# Editing a minibinder against ketosteroid isomerase

Target, ketosteroid isomerase from Sphingomonadaceae: MKSARELSLASLDAVKSRQRELWLSLFADDAIVEDPVGQSPFDPAGKGHRGHEAIGRFYDMVVAQNTTFEYRIREWYACGNEVASAATFVISNAHATNQQVDLIIIHKANDEGKLTSLRAFWTFPSAD

Starting binder: DEEDEIASYIMELALQYVMKIRGIDPDDYGMKEAALAFKLYKELFEKYTAEEIIKILKDLLRQ

The two are predicted to dock like this:
């Protein structure tokens, strides 16, 4: 069974390689993605993206828009079926090149080797 | 659920309005524009219902 740590890296690598179906396959049917956590432009209600349909819409809205995605894990700790990672993302898309985001990501796995939760802690830049 | 879908739709309308008033190509917005649209989203919900907001934004977009 893949650990939370292994699933975390598989998730990030699937995003880097822009493989939508591979990425979705890492999640349990009732998994939740919160990226970022809380109310935001990507999640105006702040309830998270639950299930493959909603997670797929999040992928299409956000991840699919990347022309490049690189990541570096600065530090990580795994406990039971969870991993917390301090990471840096470097993202390019049609609007900007090499945007850097520093964040904390918590991934949780189940006993079937699937992600049940992905929580990314970061904030949008100021509107001003 | 239906509430999430309505919230997402209103956010999309708010973003379209921000791009219109700033003269920005719909394909060329960034995270600052998204943040501004979200600020507008929150301000509108302080005063109006979801139905009222949709009408307001659609009217503004038609101009």
């Amino acid at each position: 069974m893949k650990s939370a740590r292994e699933l975390s890296l598989a998730s990030l690598d699937a995003v880097k390689s822009r493989q939508r179906e591979l990425w979705l396959s890492l999640f349990a049917d009732d998994a939740i993605v919160e990226d970022p956590v809380g109310q935001s432009p990507f999640d105006p209600a702040g309830k998270g993206h639950r299930g493959h349909e909603a997670i797929g819409r999040f992928y299409d809205m956000v991840v699919a828009q990347n022309t490049t995605f690189e990541y570096r894990i600065r530090e990580w700790y795994a406990c039971g079926n969870e991993v917390a990672s301090a990471a840096t993302f470097v993202i390019s898309n049609a609007h900007a090149t090499n945007q850097q985001v520093d964040l904390i990501i918590i991934h949780k796995a189940n006993d079937e080797g699937k992600l049940t939760s992905l929580r990314a802690f970061w904030t949008f830049p100021s509107a001003d | 659920d239906e509430e999430d879908e309505i919230a997402s739709y209103i956010m999309e309308l708010a973003l379209q309005y921000v791009m219109k008033i700033r003269g920005i190509d719909p394909d060329d917005y960034g995270m600052k524009e998204a943040a501004l649209a979200f600020k507008l989203y929150k301000e509108l919900f302080e005063k109006y219902t979801a139905e009222e907001i949709i009408k307001i934004l659609k009217d503004l977009l038609r101009q």

All structures and changes in binding described here are computed, not measured.

## Step 1

Q: What does p.Tyr41Asn do in helix 2 of the starting binder, our first baseline?

A: The modelled interaction gets weaker. Tyr41 rests against target Pro44, whereas Asn41 finds no steady partner, and binder Phe38 loses that proline too. A short amide apparently cannot replace the ring.

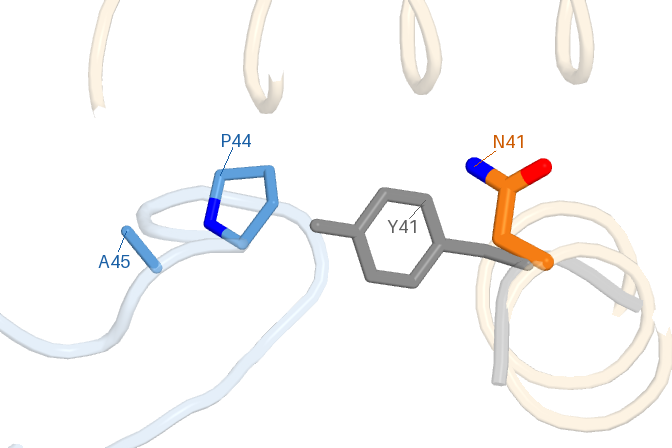
p.Tyr41Asn beside target Pro44 and Ala45, with the old side chain gray, the new orange and the target blue. Dashes in these pictures mark polar contacts in a single prediction; some don't hold up in repeat predictions, and the text doesn't count them.

## Step 2

Q: What about p.Met11Gln in helix 1 with p.Met31Leu in helix 2?

A: The modelled interaction holds steady, so the baseline stays. Gln11 still meets target Pro41 and Pro44. Leu31 keeps target Phe124 and Pro125 but loses Trp122.

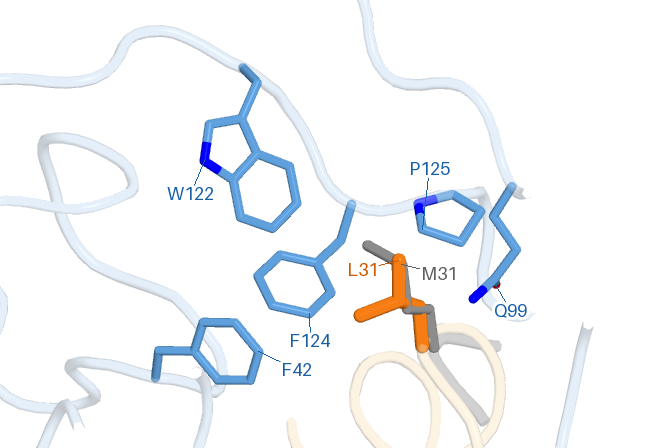
p.Met31Leu among target Trp122, Phe124 and Pro125.

## Step 3

Q: How do p.Asp28Tyr and p.Tyr29Phe fare in the loop between the helices?

A: Predicted strength hardly moves, and neither is kept. Tyr28 lies against target Ala94 and His95, which aspartate only grazes. Phe29 meets target Phe42, and its backbone hydrogen bond shifts from target His95 to Asn93.

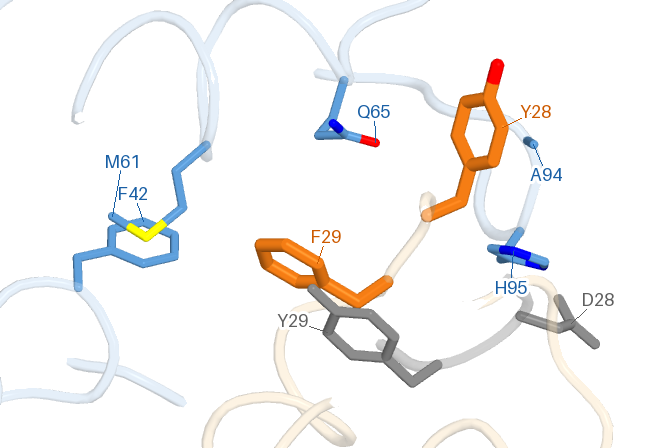
p.Asp28Tyr and p.Tyr29Phe near target Phe42, Ala94 and His95.

## Step 4

Q: What follows from p.Ser8Asn in helix 1 and p.Ala35Phe in helix 2?

A: The pair weakens the modelled interaction. Binder position 8 still only brushes target Pro44. Phe35 reaches target Ser126 as well as Ala127, but binder Ala34 loses target Pro41. The bulky ring may displace the helix.

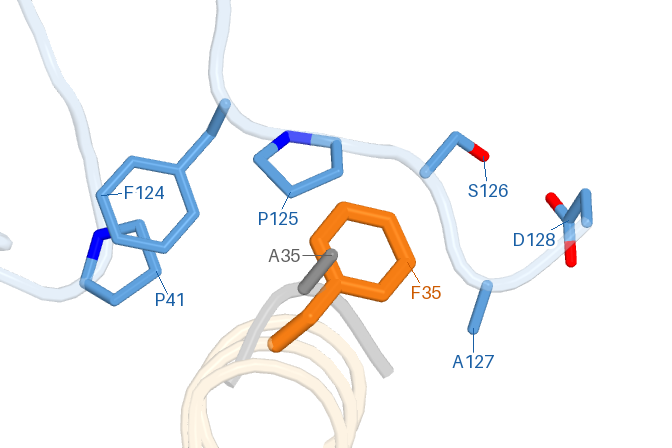
p.Ala35Phe with target Pro41, Ser126 and Ala127.

## Step 5

Q: What happens when the loop takes p.Ile24Phe and p.Asp28Tyr?

A: The modelled interaction gets much stronger, and this becomes the baseline. Ile24 has no steady contact, but Phe24 leans on target His95, while Tyr28 covers target Ala94. Binder Tyr29 moves its backbone hydrogen bond from target His95 to Asn93, and both touches and hydrogen-bonds target Gln65. The broad rings plausibly seat the loop, though neither edit is tested alone.

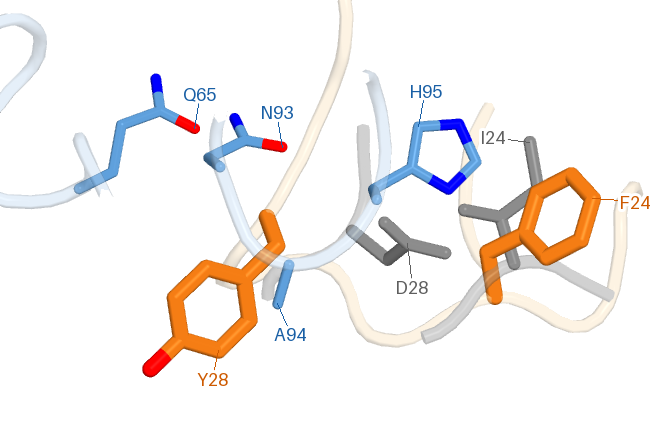
p.Ile24Phe and p.Asp28Tyr by target Gln65, Ala94 and His95, with the old binder overlaid on the new pose.

## Step 6

Q: Does p.Ser8Ala in helix 1 matter?

A: The modelled interaction is about the same, so serine stays. Either residue merely skims target Pro44, and binder Asp4 gains contact with target Ala45 and Lys47 without evident benefit.

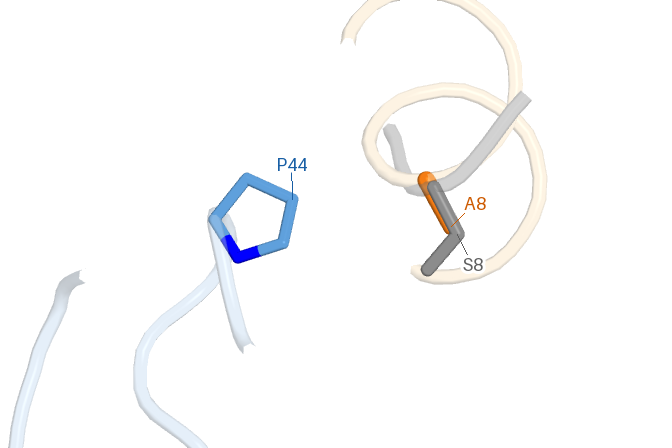
p.Ser8Ala near target Pro44.

## Step 7

Q: What does p.Met31Leu do alone?

A: It strengthens the modelled interaction and joins the baseline. Leu31 retains target Trp122, Phe124 and Pro125 and the backbone hydrogen bond to target Gln99, now packing against that glutamine instead of target Val101. Binder Lys32 also gains target Pro125. Branched leucine may fit this hydrophobic patch better; step 2 could differ because of its original loop or its accompanying edit.

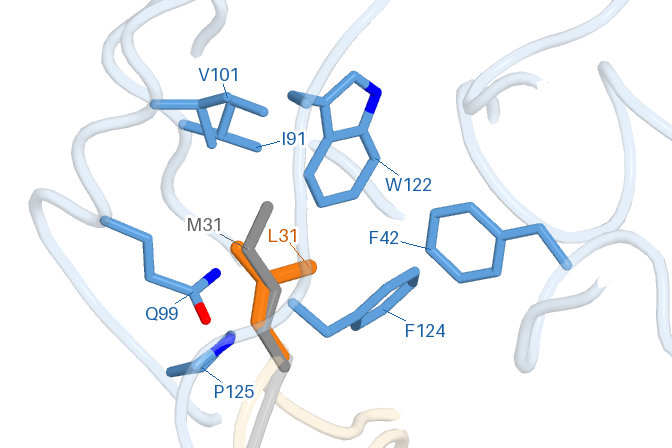
p.Met31Leu among target Gln99, Val101, Trp122 and Phe124.

## Step 8

Q: And p.Tyr29Phe by itself?

A: Predicted binding stays level, and tyrosine remains. Phe29 gives up the side-chain hydrogen bond to target Gln65, keeps the backbone bonds and gains target Phe42. The hydroxyl seems dispensable.

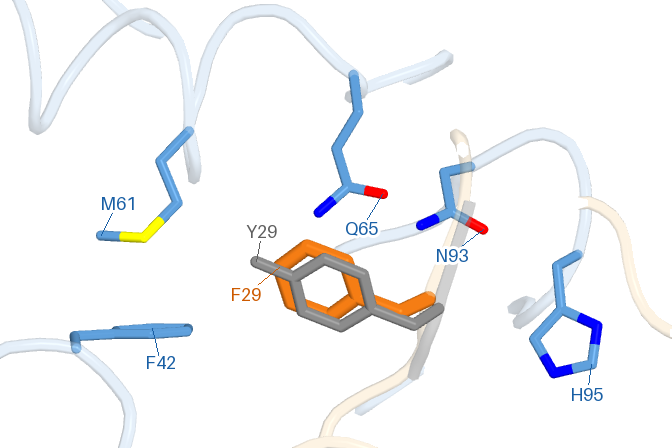
p.Tyr29Phe with target Phe42, Gln65 and Asn93.

## Step 9

Q: How does helix 2 respond to p.Glu33Asn and p.Phe38Arg?

A: The modelled interaction becomes far weaker, and the binder cannot be placed reliably. In the baseline, Glu33 hydrogen-bonds target His95, and Phe38 covers target Gln39, Ser40, Pro41 and Pro44. Charged arginine probably suits these prolines poorly, but either edit could be responsible.

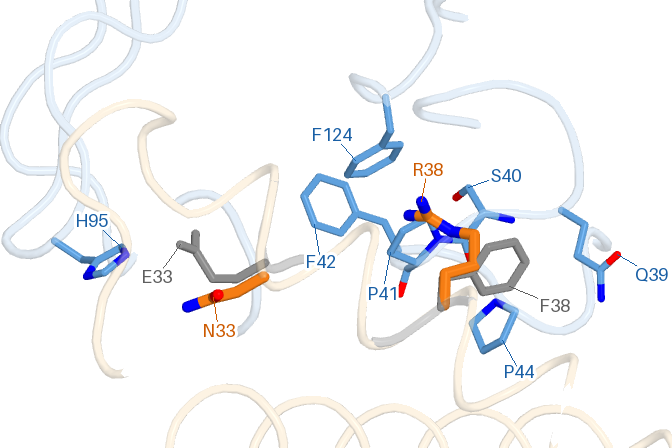
p.Glu33Asn and p.Phe38Arg overlaid on the baseline pose, near target Pro41, Pro44 and His95.

## Step 10

Q: What comes of p.Asp4Phe in helix 1 with p.Tyr41His?

A: A weaker modelled interaction results. Phe4 forfeits the salt bridge to target Lys47, His41 scarcely reaches target Pro44, and binder Ala7 loses that proline. Either loss of charge or poorer packing could contribute.

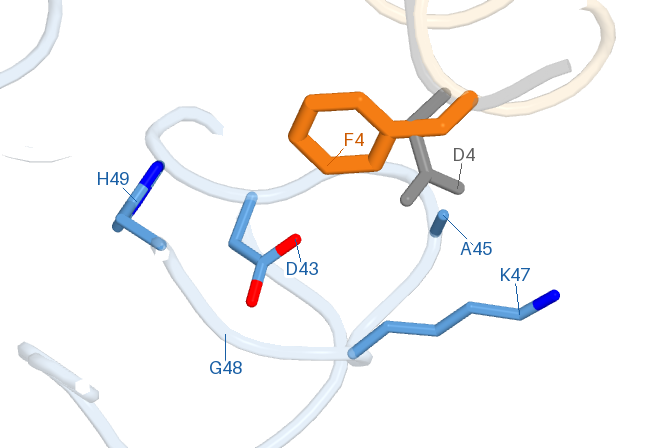
p.Asp4Phe near target Ala45 and Lys47.

## Step 11

Q: What if p.Asp4Asn accompanies p.Phe24His?

A: Little changes in the modelled interaction, and the baseline stands. Asn4 loses the bridge to target Lys47, while His24, still a flat ring, stays against target His95. The bridge looks expendable, which casts suspicion on p.Tyr41His in step 10.

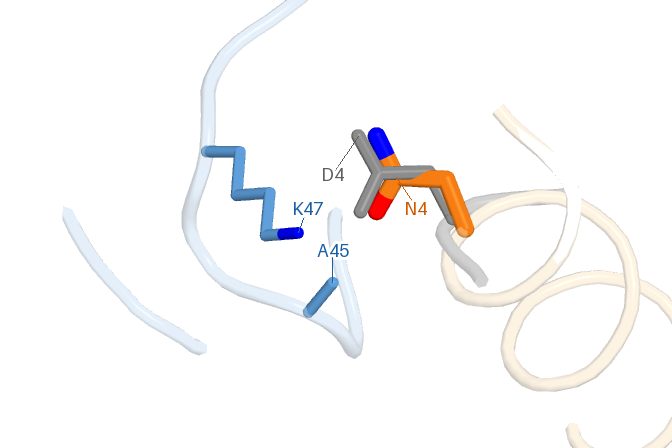
p.Asp4Asn beside target Ala45 and Lys47.

## Step 12

Q: What is the effect of p.Ile6Thr in helix 1?

A: Predicted strength is similar, so the edit is dropped. Neither side chain steadily engages the target.

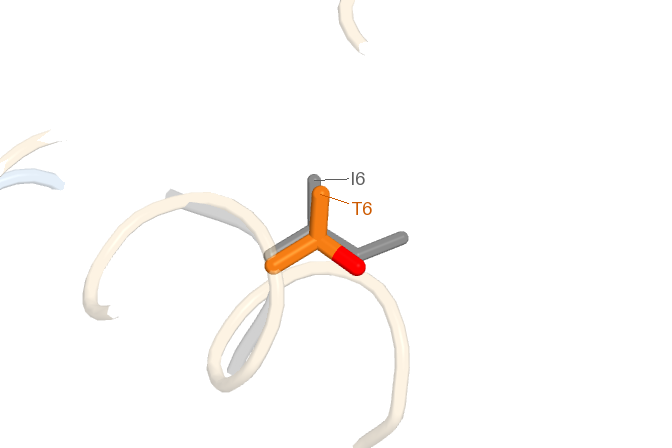
p.Ile6Thr, with no target residue close enough to draw.

## Step 13

Q: What about p.Asp27Pro in the loop with p.Leu31Ala?

A: The modelled interaction weakens sharply. Ala31 keeps only target Pro125, losing Gln99, Trp122 and Phe124. Pro27 loses a faint contact with target Gln65, and binder Tyr29 loses its backbone bonds to the target. Alanine may underfill the patch, and rigid proline may distort the loop.

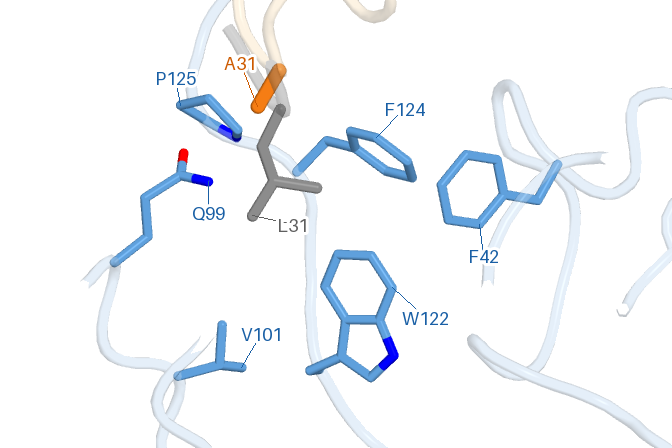
p.Leu31Ala facing target Trp122, Phe124 and Pro125.

## Step 14

Q: How do p.Asp1Ser at the N-terminus and p.Lys32Arg in helix 2 fare?

A: They leave the modelled interaction roughly unchanged and are not kept. Ser1 loses a salt bridge to target Lys47, while Arg32 adds a hydrogen bond to the backbone of target Ser126. These effects may be small or may cancel.

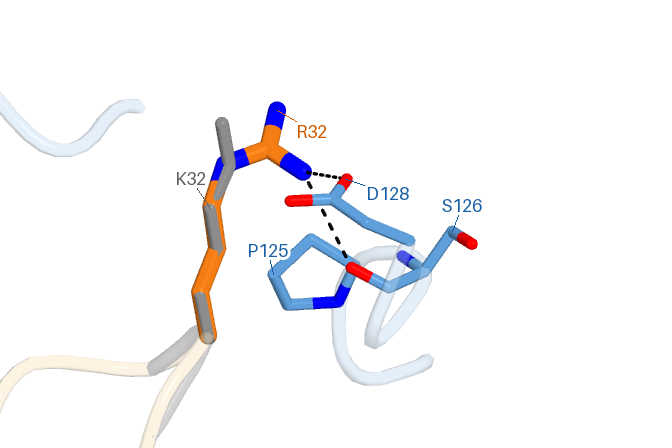
p.Lys32Arg by target Pro125 and Ser126.

## Step 15

Q: Does p.Lys39Asn in helix 2 make a difference?

A: Hardly any is predicted, so lysine stays. Both residues only graze the target around Ala127.

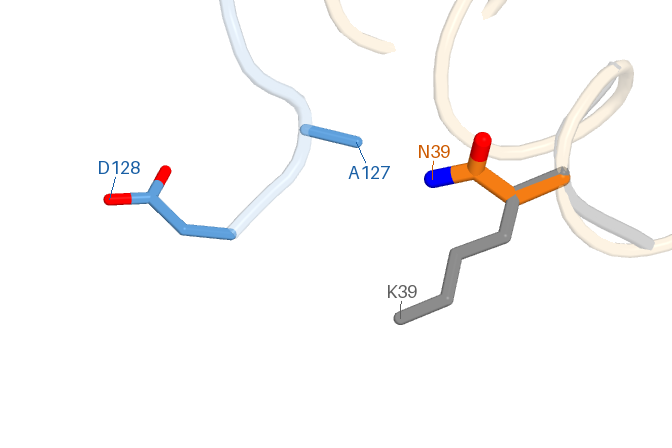
p.Lys39Asn near target Ala127 and Asp128.

## Step 16

Q: What happens with p.Tyr29Ser and p.Tyr41Phe?

A: The modelled interaction gets much weaker. Ser29 keeps its backbone bond to target Asn93 and meets target Gln99 but abandons Gln65, and binder Tyr28 loses target Ala94. Phe41 still covers target Pro44, although binder Ala7 no longer does. The missing loop ring is the likelier cause, but it is not isolated.

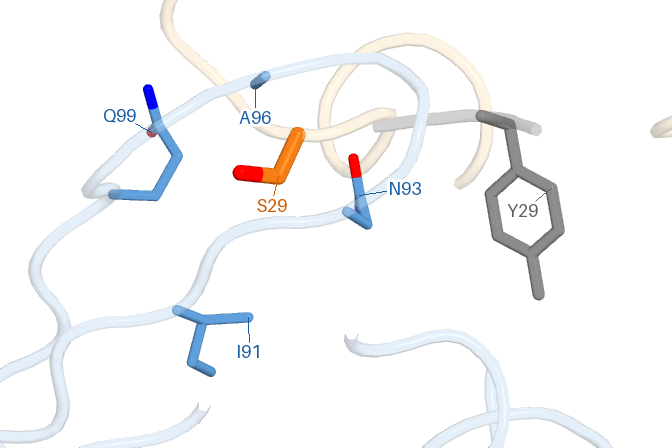
p.Tyr29Ser by target Asn93 and Gln99, with the old binder overlaid on the new pose.

## Step 17

Q: What does p.Gly30Ser do in the loop?

A: The modelled interaction grows stronger, and the edit enters the baseline. Like glycine, Ser30 only brushes target His95, Ala96 and Gln99. Binder Tyr28 gains target Asn93, while binder Met19 and Lys32 lose target His95 and Pro125, respectively. The contacts do not explain the gain; serine may make the loop less flexible.

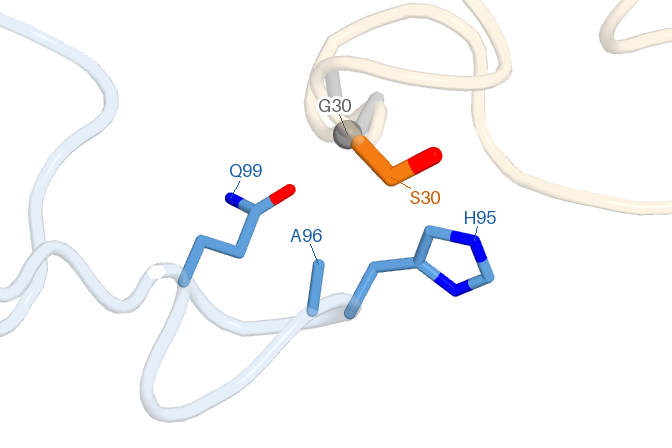
p.Gly30Ser near target His95, Ala96 and Gln99.

## Step 18

Q: How does p.Tyr29Phe fare next to binder Ser30?

A: The modelled interaction is essentially unchanged, and tyrosine stays. Phe29 loses the hydroxyl's bonds to target Gln65 and the target Met61 backbone, but its ring packing and backbone bonds persist.

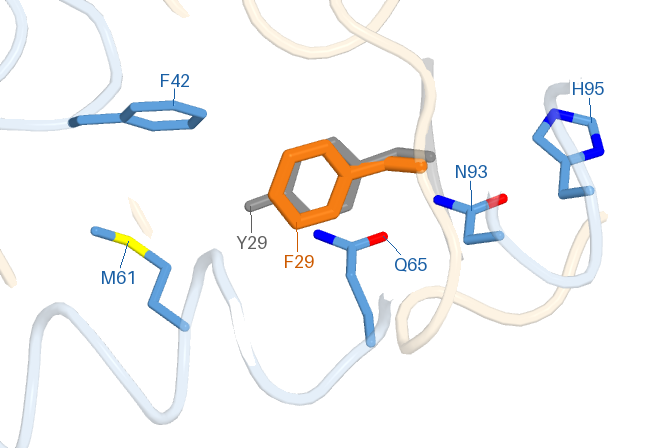
p.Tyr29Phe with target Phe42, Met61 and Gln65.

## The resulting design

The best design comes from step 17 and carries p.Ile24Phe, p.Asp28Tyr, p.Gly30Ser and p.Met31Leu. Its interface is confidently predicted, and its modelled interaction is far stronger than at the start.

Final binder: DEEDEIASYIMELALQYVMKIRGFDPDYYSLKEAALAFKLYKELFEKYTAEEIIKILKDLLRQ

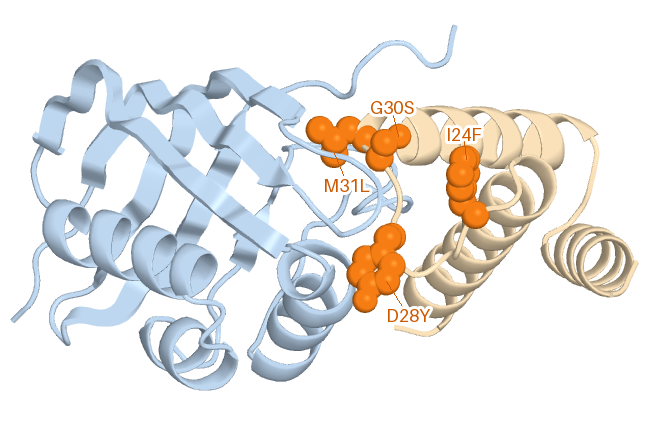
The final complex, with the target pale blue, the binder pale orange and the changed side chains as orange spheres.

## What this target wants

In the binder's loop, the predictions favor rings at positions 24 and 28, against target Asn93, Ala94 and His95. They also favor tyrosine or phenylalanine at 29, with backbone bonds to target Gln65 and Asn93, followed by serine rather than glycine.

In binder helix 2, they favor Leu31 against target Trp122, Phe124 and Pro125, Phe38 over target Pro41 and Pro44, and Tyr41 on the latter proline. Salt bridges to target Lys47 appear less important.

The models argue against asparagine at binder position 41. Less certainly, because the evidence comes from paired edits, they discourage histidine there, small residues at 29 or 31, proline at 27, bulk at 35, and asparagine at 33 with arginine at 38.